Student: A phenylalanine sits between a methionine and a histidine in a loop of this target, a DUF1795 domain-containing protein from Oscillospiraceae. What suits the surface around it?

The target is: MIGGNYMLQFAGGRFSAHGVSFTMPDGFYLHDEMFHPFALCCLSPNQRVYITVEIAPDGREVLSGLQALFEENPSLHPASVVRPITVNATRGYDVLYDCNNISYYQARLRFAGGQIVTCIAQCEQQSGMDLRENTAVQALLHTIRAE

The starting nanobody is: QVQLQESGGGLVMTGGSLRLSCAVSGRTSSPKLMAWFRQAPGKEREFVSGMWWDDGSTYSADSVKDRFTISRDKTKNTVYLQMNSLKPEDTAVYYCAASVIDSRALLRHDRFFDYWGQGTQVTVSS

Here is the predicted structure of the unmutated complex.
């Protein structure tokens, strides 16, 4: 049961919810129809990079939430430490990890209003791509802002 | 690791019903997404129905959304697929799949699921 007021709003080229907005990277396409509250998945034209963004109105502390992810899911193999980041004066944490030949990058940002934005990028592990330094991932991250 | 075991498949007449079960076990597994996929002979595996484990939200393919219902029993760590008004085109091996990624976006492609069961055969005869 997907629909109603659970979807991101789209206006002026930006997706938004809960007073936070972002844009899809240039050239990316939406993956199927939008179907989960306040989240979307988009992919690169060659379908090698997938980026999922969720805007939640609140959530648990970002660092402990990321650390719990690995404690609760031993199939996820950290490929970096969980490190602090700052994007446009918004603080958060990020991490690289692997599972089943897929490489993942996850960033979580906490806004002053309590909102948590979760950005997860993924690609085939054997591509050797550094998702943390991926141009489209970084471009998307730097569009995330409070409205 | 997450382990998935399907059961409940079988032979049924057109218009009949079946309920598939998927027992979820594993050392410290707490899947975030659960889904059913199916693969008919000579065809690619396709998405049937999925759910977010924590809040129970669900999503189904258009071809089955008014006939199939995914559900769960958290105390038994089991996911179900209730299949009603079955048609011959529903004949397939049905697979349970799980993802442990902490994301709320529903993804319908099999590449986003980390764990798979062995499959259970459903045959719908005329």
């Amino acid at each position: 049961m997907i629909g109603g007021n659970y979807m991101l709003q789209f206006a002026g080229g930006r997706f938004s919810a809960h007073g936070v907005s972002f844009t899809m990277p240039d050239g990316f396409y939406l993956h199927d129809e939008m179907f989960h509250p306040f989240a979307l998945c988009c992919l690169s034209p060659n379908q090698r990079v997938y980026i999922t963004v969720e805007i939640a109105p609140d959530g648990r502390e970002v660092l402990s939430g990321l650390q719990a992810l690995f404690e609760e899911n031993p199939s996820l193999h950290p490929a970096s430490v969980v490190r602090p980041i700052t994007v446009n004066a918004t603080r958060g944490y990020d991490v690289l990890y692997d599972c089943n030949n897929i490489s993942y990058y996850q960033a979580r940002l906490r806004f002053a209003g309590g909102q948590i934005v979760t950005c997860i990028a993924q690609c085939e592990q054997q591509s050797g791509m550094d998702l943390r330094e991926n141009t489209a991932v970084q471009a998307l991250l730097h569009t995330i802002r409070a409205e | 690791q997450v382990q998935l075991q399907e059961s409940g498949g079988g032979l049924v007449m057109t218009g009949g019903s079946l309920r598939l079960s998927c027992a979820v076990s594993g050392r410290t597994s707490s899947p975030k997404l659960m889904a059913w996929f199916r693969q008919a002979p000579g065809k690619e595996r396709e998405f049937v129905s999925g759910m977010w484990w924590d809040d129970g939200s669900t999503y189904s393919a258009d071809s089955v959304k008014d006939r199939f219902t995914i559900s769960r029993d958290k105390t038994k760590n089991t996911v179900y697929l209730q299949m009603n008004s079955l048609k011959p085109e529903d004949t397939a091996v049905y697979y349970c799949a799980a993802s442990v990624i902490d994301s709320r976006a529903l993804l319908r492609h099999d590449r986003f699921f980390d764990y798979w069961g062995q499959g259970t055969q459903v045959t719908v005869s005329s």

Tutor: All structures and outcomes here are a prediction model's plausible guesses, not measurements. Numbering runs sequentially along each chain, without an antibody scheme. The starting nanobody has no reliable placement on the target.

Student: What does valine in place of Lys32 do in the binder's CDR1?

Tutor: It ranks about the same. With either the charged lysine or the small, nonpolar valine, the pose is too uncertain to read contacts from. The starting sequence remains the working design.

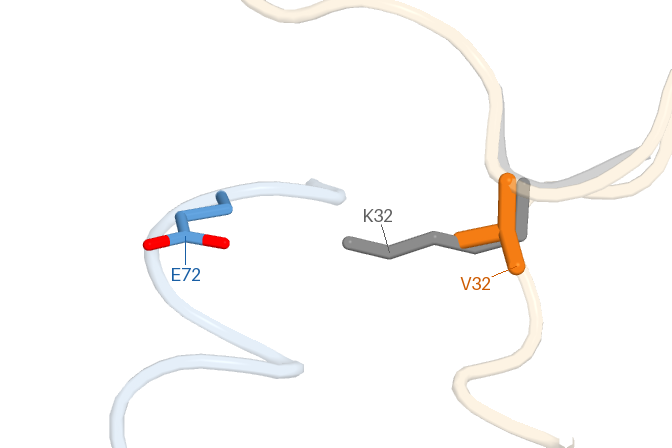
Valine (orange) in place of Lys32 (gray), with target Glu72 (blue). In every panel, a dashed line is a polar contact in that particular model; the discussion ignores those that don't recur across predictions.

Student: And arginine in place of Ser99, in CDR3?

Tutor: That mutant ranks far better and becomes the working design. With serine there is no dependable pose, whereas arginine hydrogen-bonds to Gln122 on a target strand. Its longer reach probably helps anchor the loop.

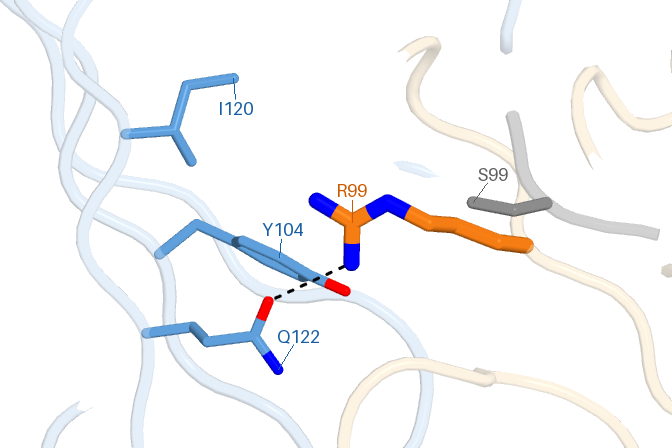
Arginine in place of Ser99, with target Tyr104, Ile120 and Gln122.

Student: What about tyrosine in place of Trp52 in CDR2, together with lysine in place of Arg108 in CDR3?

Tutor: The pair is predicted to improve binding, and both swaps carry forward. Neither aromatic residue holds a steady contact here. Arginine grazes target His31, and lysine grazes His31 and Asp32. Elsewhere, binder Ile101 and Arg104 settle against target Ile120 and His36 respectively, while binder Ser29 loses its hydrogen bond to Asn73. Neither swap can be credited alone.

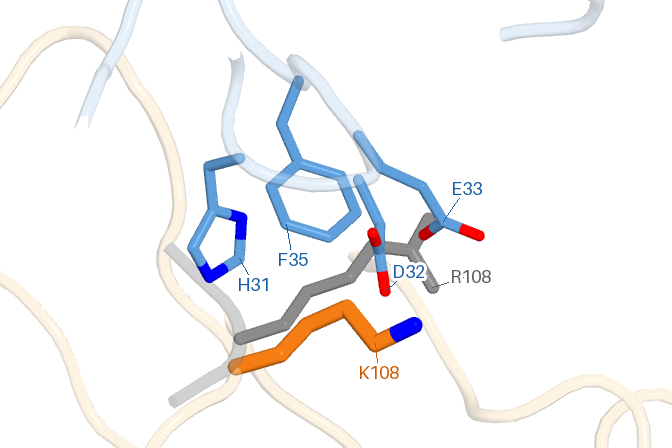
Lysine in place of Arg108, with target His31, Asp32, Glu33 and Phe35.

Student: How does threonine in place of Asp114, in CDR3, fare?

Tutor: It scores far below the working design. Aspartate rests against target Cys99, makes a backbone hydrogen bond with Asn100 and hydrogen-bonds to Tyr104. Threonine keeps only the backbone bond. Binder Arg99 also loses its bond to Tyr104, and binder Val100 leaves Leu76 and Cys99. New contacts elsewhere apparently cannot compensate.

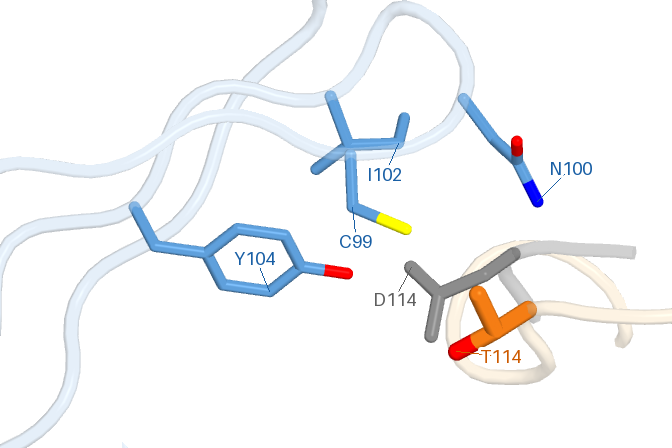
Threonine in place of Asp114, with target Cys99, Asn100, Ile102 and Tyr104.

Student: And phenylalanine in place of Asp114?

Tutor: This ranks far worse. Aspartate's contacts give way to a pose too uncertain to interpret. A bulky ring cannot accept the hydrogen bond from target Tyr104 as a carboxylate does, which may contribute.

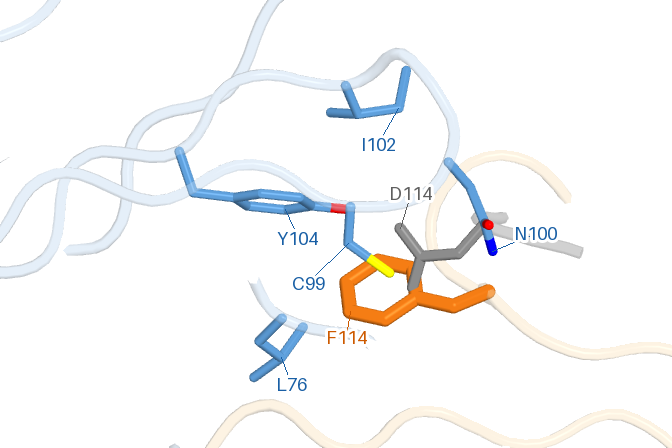
Phenylalanine in place of Asp114, with target Leu76, Cys99, Asn100 and Tyr104.

Student: What happens with arginine in place of Tyr59, in CDR2?

Tutor: The swap is predicted to stabilize the complex and joins the working design. Tyrosine has no lasting contact, but arginine lies against target Glu33 and Phe35, your loop phenylalanine, and forms a salt bridge with Glu33. A long, positive side chain seems to suit this acidic and aromatic pair. Binder Leu107 also gains packing with His31 and Tyr50, while binder Phe112 leaves His31 and Cys41.

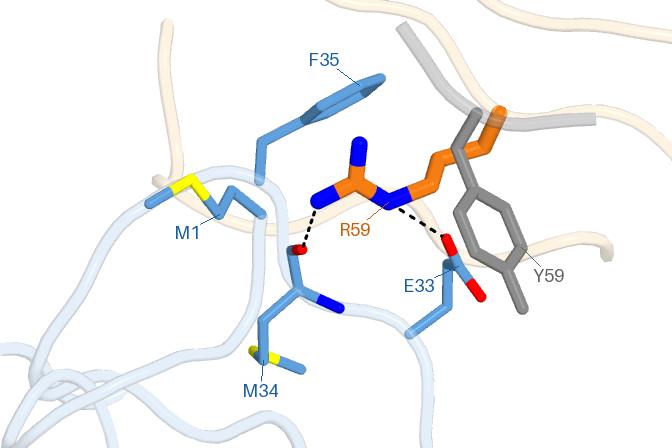
Arginine in place of Tyr59, with target Met1, Glu33, Met34 and Phe35.

Student: What about tyrosine in place of His109, in CDR3?

Tutor: It ranks worse, so histidine stays. Histidine only brushes target Leu43, Gln47 and Tyr50, whereas tyrosine presses against His31, Leu43 and Tyr50. The fuller packing does not explain the decline.

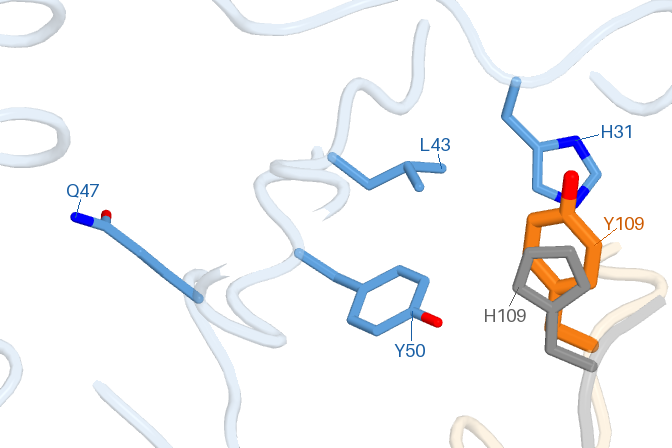
Tyrosine in place of His109, with target His31, Leu43, Gln47 and Tyr50.

Student: And asparagine in place of Ser103, in the same loop?

Tutor: That is predicted to impair binding greatly. Serine lightly touches Thr52 and Ile120 on the target's strands. Asparagine packs against Ile120, and binder Leu106 gains Glu33, but binder Ala105 loses Met34 and Leu107 loses His31 and Tyr50. The larger side chain may push the neighboring stretch of CDR3 out of position.

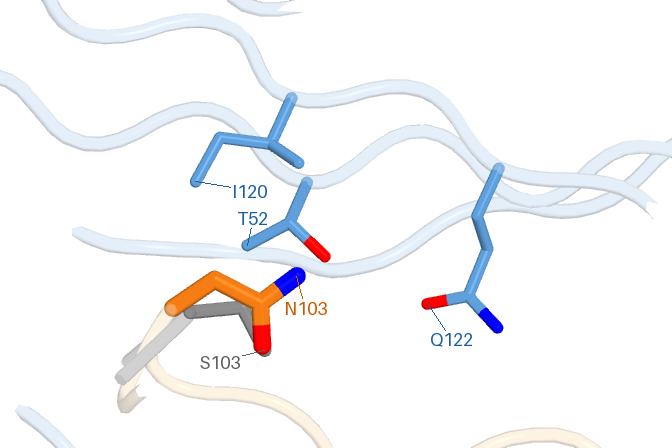
Asparagine in place of Ser103, with target Thr52, Ile120 and Gln122.

Student: How does methionine in place of Asp114 compare?

Tutor: The mutant scores far below the working design. Methionine still touches target Cys99, but the hydrogen bonds to Asn100 and Tyr104 disappear. The pose shifts, bringing binder Asp102 near the similarly negative target Glu54. Nonpolar contact alone seems a poor substitute for aspartate's bonding.

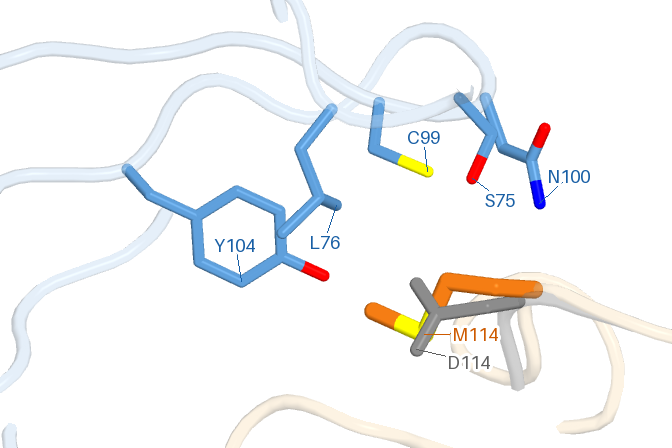
Methionine in place of Asp114, with the old binder laid onto the new pose beside target Ser75, Leu76, Cys99, Asn100 and Tyr104.

Student: What if asparagine in place of Ser103 accompanies methionine in place of Asp114?

Tutor: Together they rank far worse. Asparagine turns serine's light touches into a hydrogen bond to target Thr52 and packing against Ile120, but methionine again retains only Cys99. The pose shifts, and binder Arg99 and Val100 lose their packing with Tyr104 and Cys99 respectively. Neither swap rescues the other.

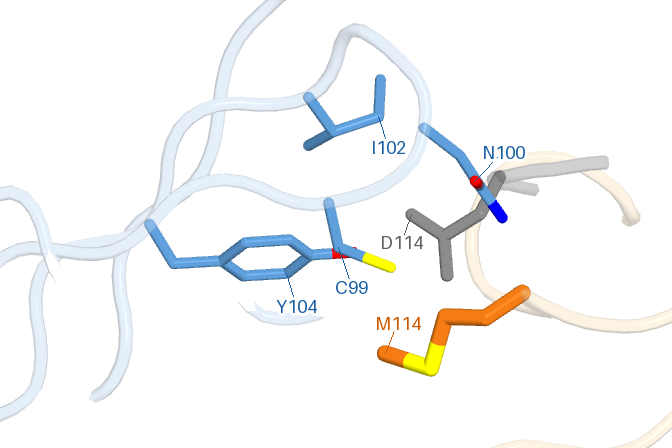
Methionine in place of Asp114 in the double mutant, with target Cys99, Asn100, Ile102 and Tyr104.

Student: What does lysine in place of Leu33 do in CDR1?

Tutor: It is predicted to destabilize the complex greatly. Leucine sits against target Phe35, while lysine finds no steady partner. Binder Ala105 also loses Met34, and binder Leu107 loses Tyr50. The ring probably favors a nonpolar neighbor at this position.

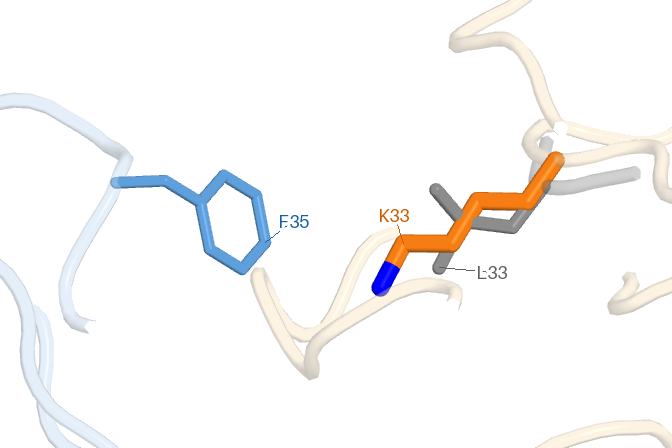
Lysine in place of Leu33, with target Phe35.

Student: And serine in place of Leu107, in CDR3?

Tutor: The ranking is about level, and the working design keeps leucine. Leucine lies against target His31, Cys41 and Tyr50; serine retains Tyr50 and hydrogen-bonds to His31. Binder Ala105 trades Met34 for Leu40 and Cys41, and binder His109 gains a bond to His31. Gains and losses plausibly cancel.

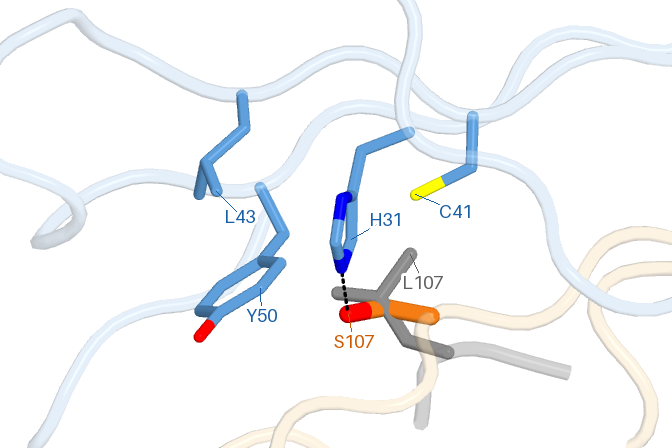
Serine in place of Leu107, with target His31, Cys41, Leu43 and Tyr50.

Student: How about asparagine in place of Ser103 with tyrosine in place of His109?

Tutor: This combination scores far below the working design. Where the original residues only skim the target, asparagine makes a backbone hydrogen bond with Thr52 and packs against Ile120, and tyrosine meets His31. Despite other gains, binder Ile101, Ala105 and Leu107 lose Ile120, Met34 and His31 respectively. The result fits each swap's poor showing alone.

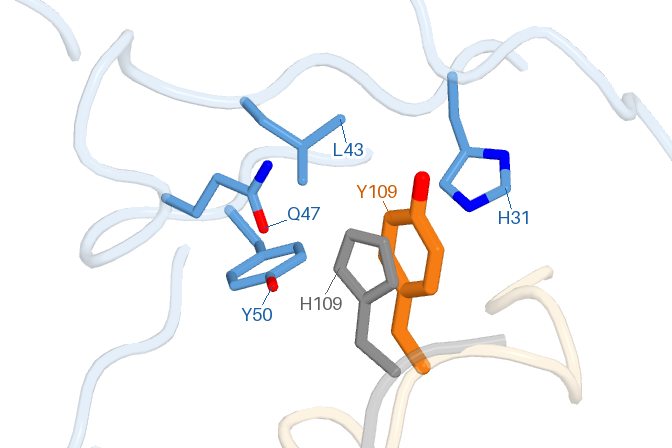
Tyrosine in place of His109 in the double mutant, with target His31, Leu43, Gln47 and Tyr50.

Student: What about glutamine in place of His109?

Tutor: A large loss of binding is predicted. Glutamine replaces histidine's glancing contacts with a hydrogen bond to target Tyr50. However, binder Ser29 loses its bond to the Glu72 backbone, and binder Arg99 and Val100 stop packing against Tyr104 and Cys99. Since tyrosine also ranks worse here, histidine may help shape the loop.

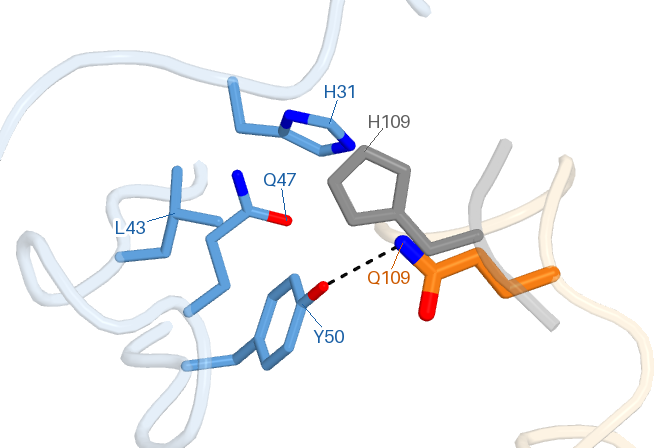
Glutamine in place of His109, with target His31, Leu43, Gln47 and Tyr50.

Student: And tryptophan in place of Phe113, in CDR3?

Tutor: It ranks worse and is left behind. Either ring just grazes target Ile102, but with tryptophan, binder Arg99 loses its hydrogen bond to target Tyr104. The extra bulk may disturb its neighbors without adding useful contact.

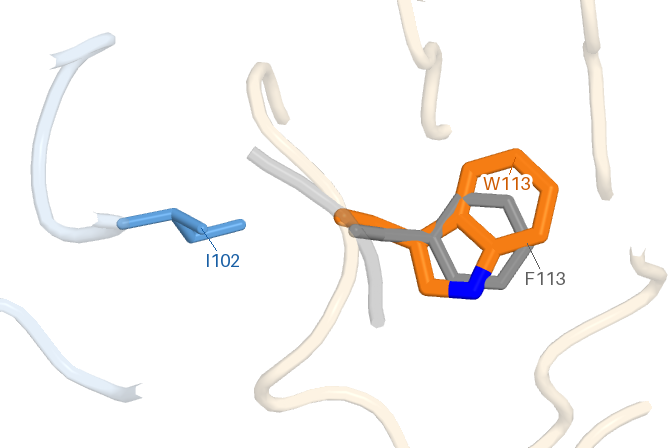
Tryptophan in place of Phe113, with target Ile102.

Student: Which design ranks best overall?

Tutor: The one with tyrosine in place of Trp52, arginine in place of Tyr59, arginine in place of Ser99 and lysine in place of Arg108. It ranks far better than the start, and its interface is confidently predicted.

Its sequence is: QVQLQESGGGLVMTGGSLRLSCAVSGRTSSPKLMAWFRQAPGKEREFVSGMYWDDGSTRSADSVKDRFTISRDKTKNTVYLQMNSLKPEDTAVYYCAARVIDSRALLKHDRFFDYWGQGTQVTVSS

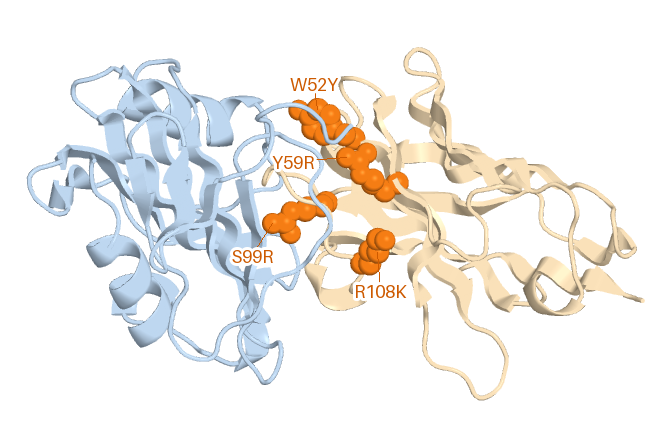
The final complex, with the target pale blue, the binder pale orange and side chains that differ from the start as orange spheres.

Student: So what does this target want from a binder?

Tutor: The predictions favor a CDR3 anchored around target Tyr104. That means arginine at binder position 99, reaching Tyr104 and Gln122, and aspartate at 114, bonding to Tyr104 and, through the backbone, Asn100. The binder's nonpolar Val100 and Ile101 cover the patch that includes Leu76, Tyr97, Cys99 and Ile120.

Around target Phe35, they favor a nonpolar leucine at binder position 33 and a long, positive arginine at 59, with binder Tyr52 and Leu106 also lying against the ring. Positive side chains meet the target's acids: binder Arg59 and Lys108 pair with Glu33, Arg104 with Glu54, and Arg111 with Glu124, though of these only Arg59 is isolated by a single swap.

Binder position 107 tolerates leucine or serine. The predictions argue against replacing Asp114 with threonine or a large nonpolar residue, putting lysine at 33, enlarging Ser103 to asparagine or Phe113 to tryptophan, and exchanging His109 for tyrosine or glutamine. They suggest that a new local contact is seldom worth disturbing the rest of CDR3.